The target is a YfiR family protein from Catalimonadaceae.

Target sequence: MLVFGFCAHAQSLDDYKQTQDQIHTIYLYNFSRYFVWPSTPQEEFVIGVMGQHSIAEEIKKMAEVKTVAGKPIIVKTYNSPQDVDPSCRIIFIPHENSFWLSEVLAVTRDKPVLVVSSKPGLGKFGSLLNFIAYQGKITFEINEDAIQNRQLKFAQQIKAIGRLL

Starting nanobody, numbered sequentially along the chain: QVQLVESGGGLVQAGDSLRLSCAASGLTFSDRGIGWFRQAPGREREFVASIIDWVIITYGTDSVKGRFAISRDNAKNTMYLQMNSLKPEDTAVYYCAAEKDGLGIFFDVYWGQGTQVTVSS

Predicted starting complex, target first:
């Protein structure tokens, strides 16, 4: 597990952010593999990013070499919650854009969209998954009730590597 | 049975280079996250570098950044850690690691026995 949250080790801010983006991207790919969306086949697996953010390029790099159930992974950037396409499978909210969480949850309400945030405490505010630092490692909180209310299911691997709320 | 065997450690002077190797049997390096970790006396085991599918991740402190490079040879099922400009602070037991589950986060890991690297002033 890579260390999260340290600028004190003479790491440049840009290097630190790139490492975070890489780790978050690894997790997003795992979520795409180990969550189950209800029915409706789609020709592409859409991962949305709320706002302009460097993670979009890391996700695009992953998408060049990975698929989900044989379907291409498509990255979309949404510049406001009103731009979100509810056919999106995963929406990632970067820490810097955490103020959008409640609106993103509202516009995707009752749709099987896996909302993933990355600011401490957001699991308590309804985010389905929320990245945190725990014991010097990047992990995530799991809001089981919120996930079930969106008719999403997930494999035991997610419980093993995350933290239930 | 899975085996990870490190080699290449030793006693060196500050400024020297070493190349560590890790040969694997019982698993294939190309289908999982692989990496190097180290543990100095009295400290927790820490990440050094990894290869995970589309990305090479190196711990980004000045202490290792630009001095250490991970690579692999899929045909030999072997990975390497090239360590340049070694410093006394690099003194540690170095462990190769391979994921059991392919998740890319080193959650459940096969470990080698470790190889000692000692860097004197």
């Amino acid at each position: 597990m890579l260390v999260f949250g340290f600028c004190a080790h003479a790491q440049s801010l840009d290097d630190y952010k790139q490492t975070q983006d890489q780790i978050h991207t690894i997790y997003l790919y795992n979520f795409s593999r180990y969550f189950v969306w209800p029915s409706t086949p789609q020709e592409e697996f859409v991962i949305g990013v709320m706002g302009q953010h460097s993670i979009a390029e890391e996700i695009k790099k992953m998408a060049e070499v990975k698929t989900v159930a044989g379907k291409p992974i498509i990255v979309k950037t949404y510049n406001s919650p009103q731009d979100v396409d509810p056919s999106c499978r995963i929406i990632f909210i970067p820490h810097e854009n955490s103020f959008w969480l409640s609106e993103v949850l509202a516009v995707t309400r009752d749709k099987p969209v896996l909302v993933v945030s990355s600011k401490p405490g957001l699991g308590k505010f309804g985010s389905l998954l929320n990245f945190i630092a725990y014991q010097g490692k990047i992990t995530f909180e799991i809001n089981e009730d919120a996930i079930q209310n969106r008719q999403l299911k997930f494999a035991q691997q997610i419980k093993a590597i995350g933290r239930l709320l | 049975q899975v085996q990870l065997v490190e080699s290449g450690g030793g006693l060196v002077q500050a400024g020297d280079s070493l190349r560590l190797s890790c040969a694997a049997s019982g698993l294939t390096f190309s289908d999982r996250g692989i990496g190097w970790f180290r543990q100095a006396p009295g400290r927790e085991r820490e990440f050094v570098a990894s290869i995970i599918d589309w990305v090479i991740i190196t711990y980004g402190t000045d202490s290792v950044k630009g001095r250490f490079a991970i690579s692999r040879d899929n045909a030999k099922n072997t990975m390497y850690l090239q360590m340049n400009s070694l410093k006394p602070e690099d003194t540690a037991v170095y462990y190769c690691a391979a994921e059991k589950d392919g998740l890319g986060i080193f959650f459940d890991v096969y470990w080698g026995q470790g190889t000692q690297v000692t860097v004197s002033s």

All structures and binding effects here are computed, and would need confirming by experiment.

Q: Before I order F29I, I57L, G104L and F107L together, are they predicted to hurt binding?

A: No, they are essentially neutral, so the starting design remains the incumbent. L57 keeps target Q22 and adds target F6, while L104 rests against target Y29. L107, however, only grazes target A160 and I161, where phenylalanine packed. Gains and losses may cancel. Binder position 29 makes no lasting contact either way.

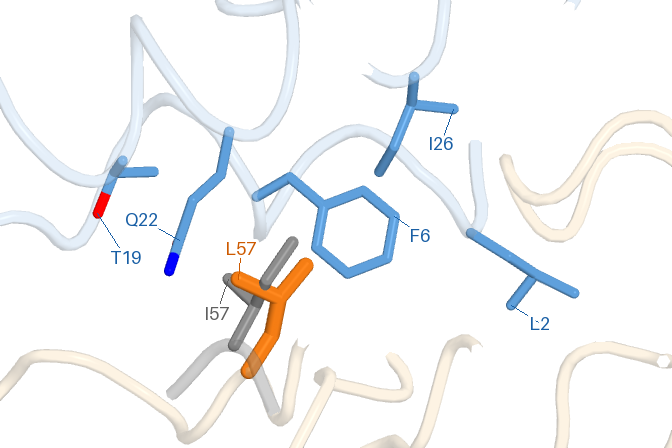
I57L is shown with the old side chain gray, the new one orange, and target L2, F6, T19, Q22 and I26 blue. These views use one predicted model apiece and draw its polar contacts as dashes; the text follows the consensus of the predictions, so the two can differ.

Q: Is the candidate with I52F, W54V, V55H and I57T an improvement or a regression?

A: A large predicted regression, with no reliable placement on the target. In the incumbent, these CDR2 residues cover target Q22 and I26, with W54 also reaching target T25, Y29, M62, V65 and K66. Losing that broad ring is a plausible cause, though it is not isolated.

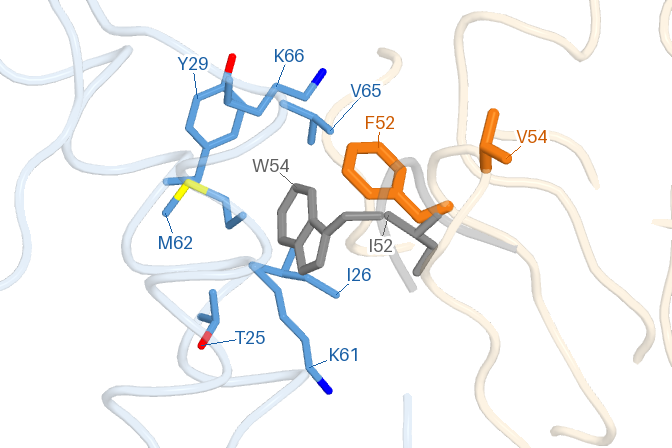
W54V and I52F are overlaid on the incumbent's pose near target I26, Y29 and M62.

Q: Does G104L alone reduce predicted affinity?

A: No, it raises it, and is kept. Glycine in CDR3 only brushed target I26, whereas leucine lies against target Y29, probably burying more nonpolar surface. The binder also shifts: F47 and I57 meet target F4, and G102 gains a backbone hydrogen bond to target R33.

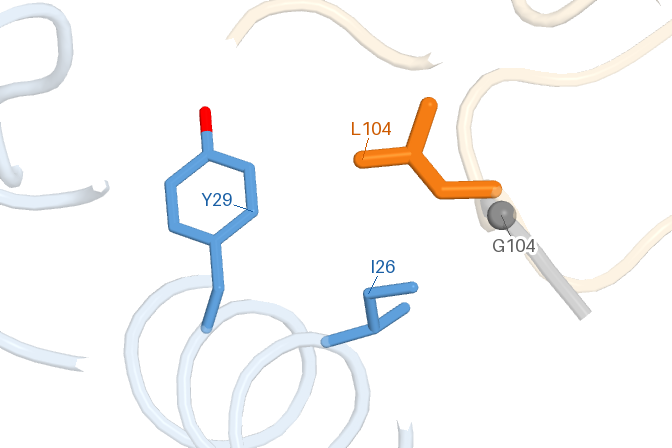
G104L is shown beside target I26 and Y29.

Q: What do D53N, I57T, L103R and F107Y do to affinity?

A: They sharply reduce it in the prediction, leaving the binding geometry uncertain. D53N removes the charge that pairs with target K66, and L103R puts a charge where leucine lies against target Y34 and I161. Either could hurt, as could the accompanying mutations.

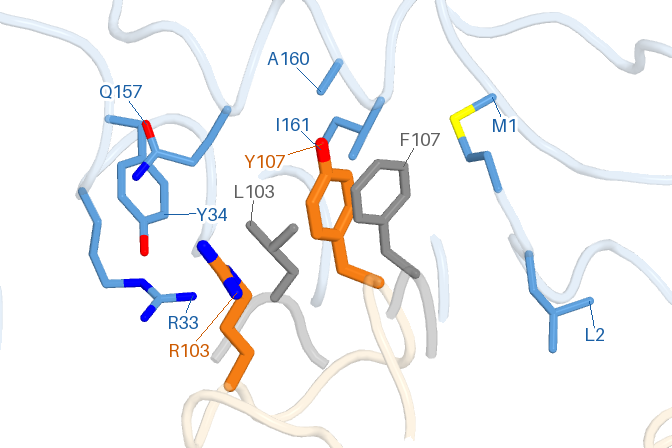
L103R and F107Y are overlaid on the incumbent's pose near target Y34, A160 and I161.

Q: How does D53L with L104N stack up against the incumbent?

A: Far behind on predicted binding, with no trustworthy pose. Leucine cannot reproduce D53's salt bridge to target K66, and polar asparagine probably suits target Y29 less well than L104 does.

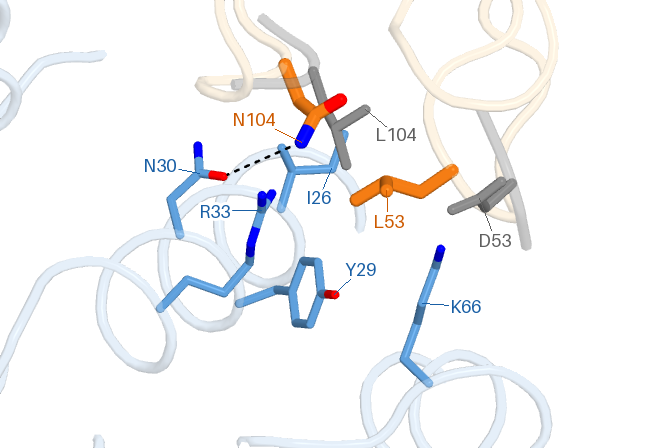
D53L and L104N are shown with target I26, Y29, N30, R33 and K66.

Q: Do F29I, V55E, G102K and F107L make a weaker or stronger partner?

A: Much weaker, the prediction suggests, and the docking is unresolved. V55E charges a side chain that sits against target Q22, G102K may put like charges together at target R33, and F107L removes the ring lying on target M1, A160 and I161. Their effects cannot be separated.

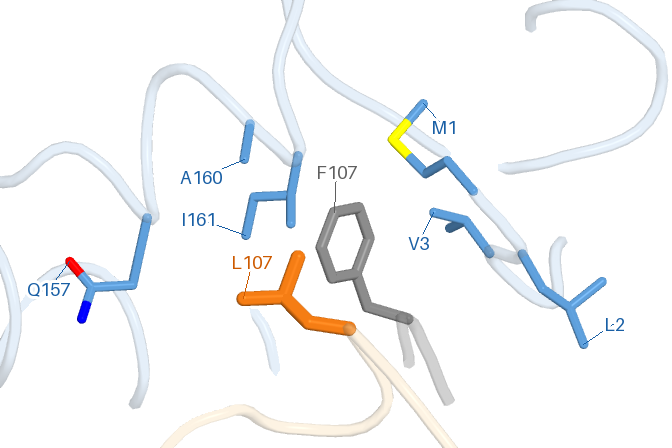
F107L is overlaid on the incumbent's pose near target M1, A160 and I161.

Q: Before I57R, Y59R, L103R and F106L go on the order sheet, do they hurt binding?

A: Yes, predicted binding suffers badly, and no dependable complex emerges. Arginines replace residues that touch target F4, Q22, C7, Y34 and I161. These mostly nonpolar partners may accommodate so much charge poorly. F106L also alters a contact with target F4.

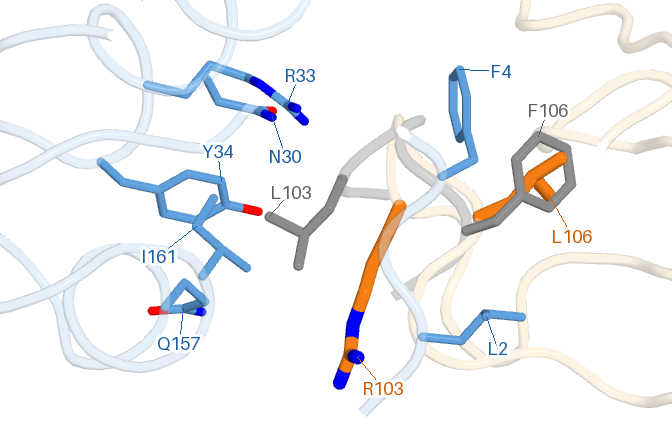
L103R and F106L are overlaid on the incumbent's pose near target F4, Y34 and I161.

Q: Do I52L, I57L, G102D and F106L amount to an improvement or a regression?

A: A predicted improvement, and all are carried forward. L52 settles against target I26, which isoleucine only skimmed. D102 keeps the backbone bond to target R33 and adds a hydrogen bond to target Y34. L57 trades target F4 and Q22 for F6, and L106 leaves target F4. As the pose shifts, V55 and L104 also reach target I26, while L103 loses its backbone bond to target N30. Closer packing and the new polar contact may both contribute.

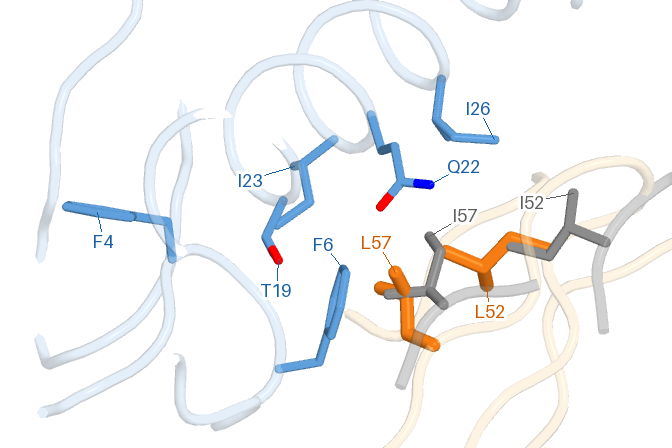
I57L and I52L are shown with target F4, F6, Q22 and I26.

Q: Does W54L with F107Q reduce affinity?

A: Yes, computed affinity falls steeply, and the binder cannot be placed reliably. Leucine is probably too small for W54's patch around target I26, Y29 and M62, while glutamine replaces a ring that rests on target K137 and I161. Either aromatic loss could be responsible.

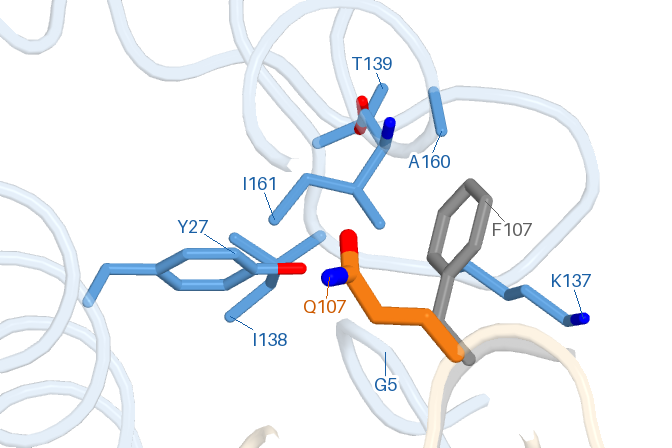
F107Q is overlaid on the incumbent's pose near target K137, A160 and I161.

Q: Excuse the basic question, but what do Y59R and D101G do to affinity?

A: They raise predicted affinity, and both join the incumbent. Binder position 59 only grazes target H9 before and after, and G101 gives up aspartate's contact with target Q157, so the direct contacts do not explain the gain. Glycine may let CDR3 settle differently, since D102 now packs against target Y34 and L103 regains its backbone bond to target N30.

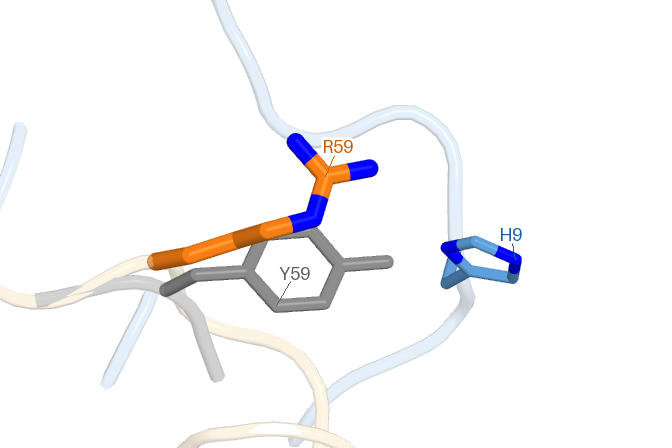
Y59R is shown beside target H9.

Q: How does I56T with D108E compare with the incumbent?

A: Roughly level on predicted binding, so neither is kept. Binder position 56 has no persistent contact with either side chain, and the longer E108 merely brushes target M1.

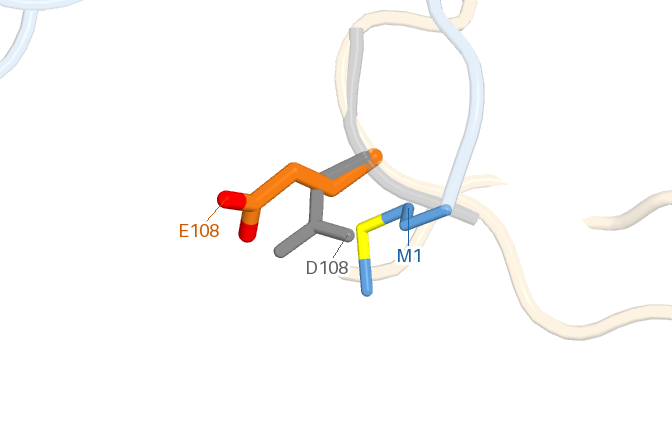
D108E is shown beside target M1.

Q: Is the L52I candidate a weaker or stronger partner?

A: Much weaker, according to the prediction, so L52 stays. Both isomers touch target F4 and I26, so those contacts do not explain the size of the drop. Isoleucine branches closer to the backbone and may disturb the fit. Elsewhere, D102 loses its packing against target Y34, although L103 and L106 gain contacts.

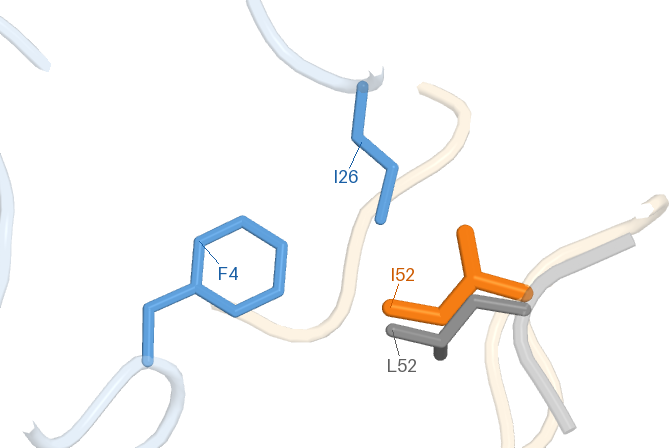
L52I is shown with target F4 and I26.

Q: Before I order D53L alone, is it expected to hurt binding?

A: Yes, predicted binding suffers. The salt bridge to target K66 gives way to a glancing touch, and neighbouring W54 loses target T25. New contacts with target M1 and V3 apparently fail to compensate, which suggests the charge pair matters.

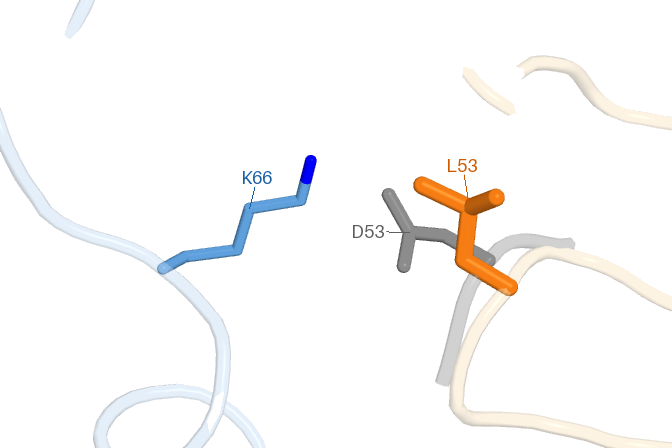
D53L is shown beside target K66.

Q: Is D108E by itself an improvement or a regression?

A: Neither; it is predicted to perform on par and is not adopted. The charge is unchanged, and neither side chain holds a contact with the target.

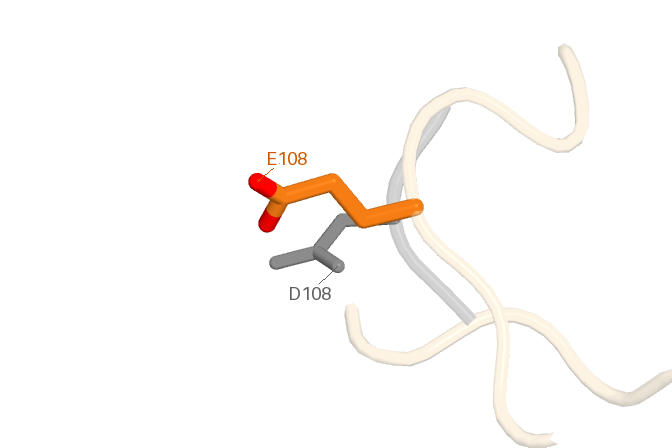
D108E is shown with no target residue close enough to draw.

Q: Do V55R, D102K, L106F and F107L reduce affinity?

A: Yes, modelled affinity drops greatly. R55 leaves target Q22 and I26 for a salt bridge with target E58, but lands near the like charge of target K61. K102 keeps the backbone bond to target R33 while losing aspartate's salt bridge to it and the contacts with target Y34. L107 loses target A160 and scarcely reaches I161, and F106 makes only faint contacts. Several losses probably add up.

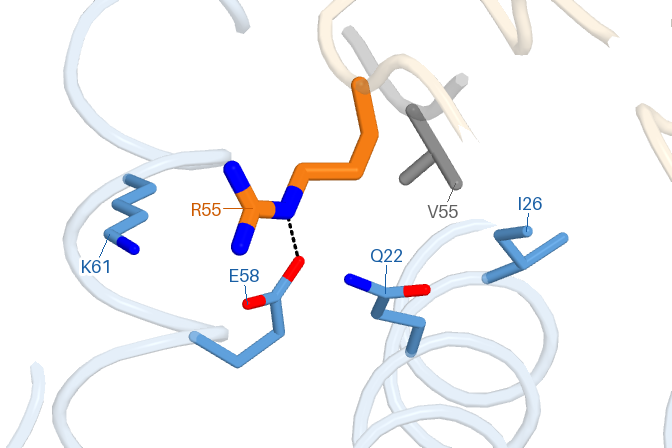
V55R is shown with target Q22, I26, E58 and K61.

Q: How does I56T with E99D stack up on binding?

A: About level in the prediction, so the incumbent stands. Neither position engages the target steadily before or after, which probably explains why so little changes.

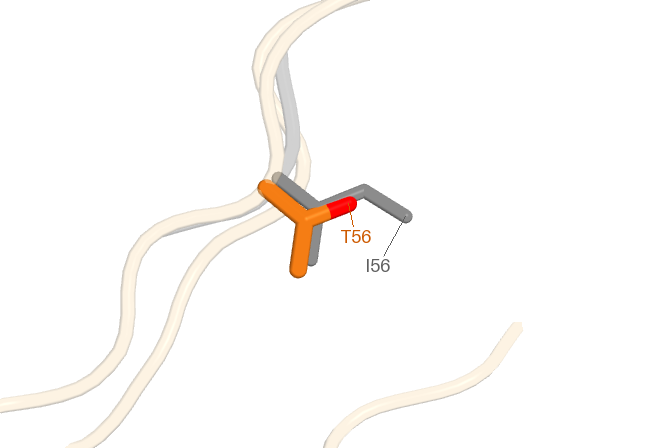
I56T is shown with no target residue close enough to draw.

The best design carries I52L, I57L, Y59R, D101G, G102D, G104L and F106L. It is predicted to bind far better than the start, with a confidently modelled interface.

Final sequence: QVQLVESGGGLVQAGDSLRLSCAASGLTFSDRGIGWFRQAPGREREFVASILDWVILTRGTDSVKGRFAISRDNAKNTMYLQMNSLKPEDTAVYYCAAEKGDLLILFDVYWGQGTQVTVSS

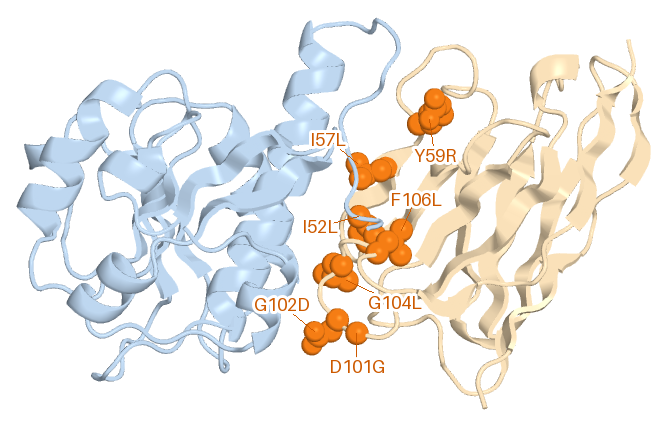
The final complex shows the target in pale blue and the binder in pale orange, with side chains that differ from the start as orange spheres.

The predictions favor a mostly nonpolar binding surface, with acidic residues facing the target's basic ones. In CDR2, that means leucine at 52 against target F4 and I26, tryptophan at 54 across the helical patch around target Y29 and M62, a small nonpolar residue at 55, and aspartate at 53 for target K66. In CDR3, it means aspartate at 102 for target R33 and Y34, leucine at 104 on target Y29, and hydrophobic L103, I105 and F107 around target I161. Single mutations support the choices at 52, 53 and 104; the rest are inferred from contacts and combined mutations.

The predictions disfavor isoleucine at 52 and loss of the charge at 53. Combinations that shrink W54, put charge at 55 or 103, place lysine at 102 or make 107 more polar also fare badly. The mutations tried at binder positions 56, 99 and 108 make little predicted difference.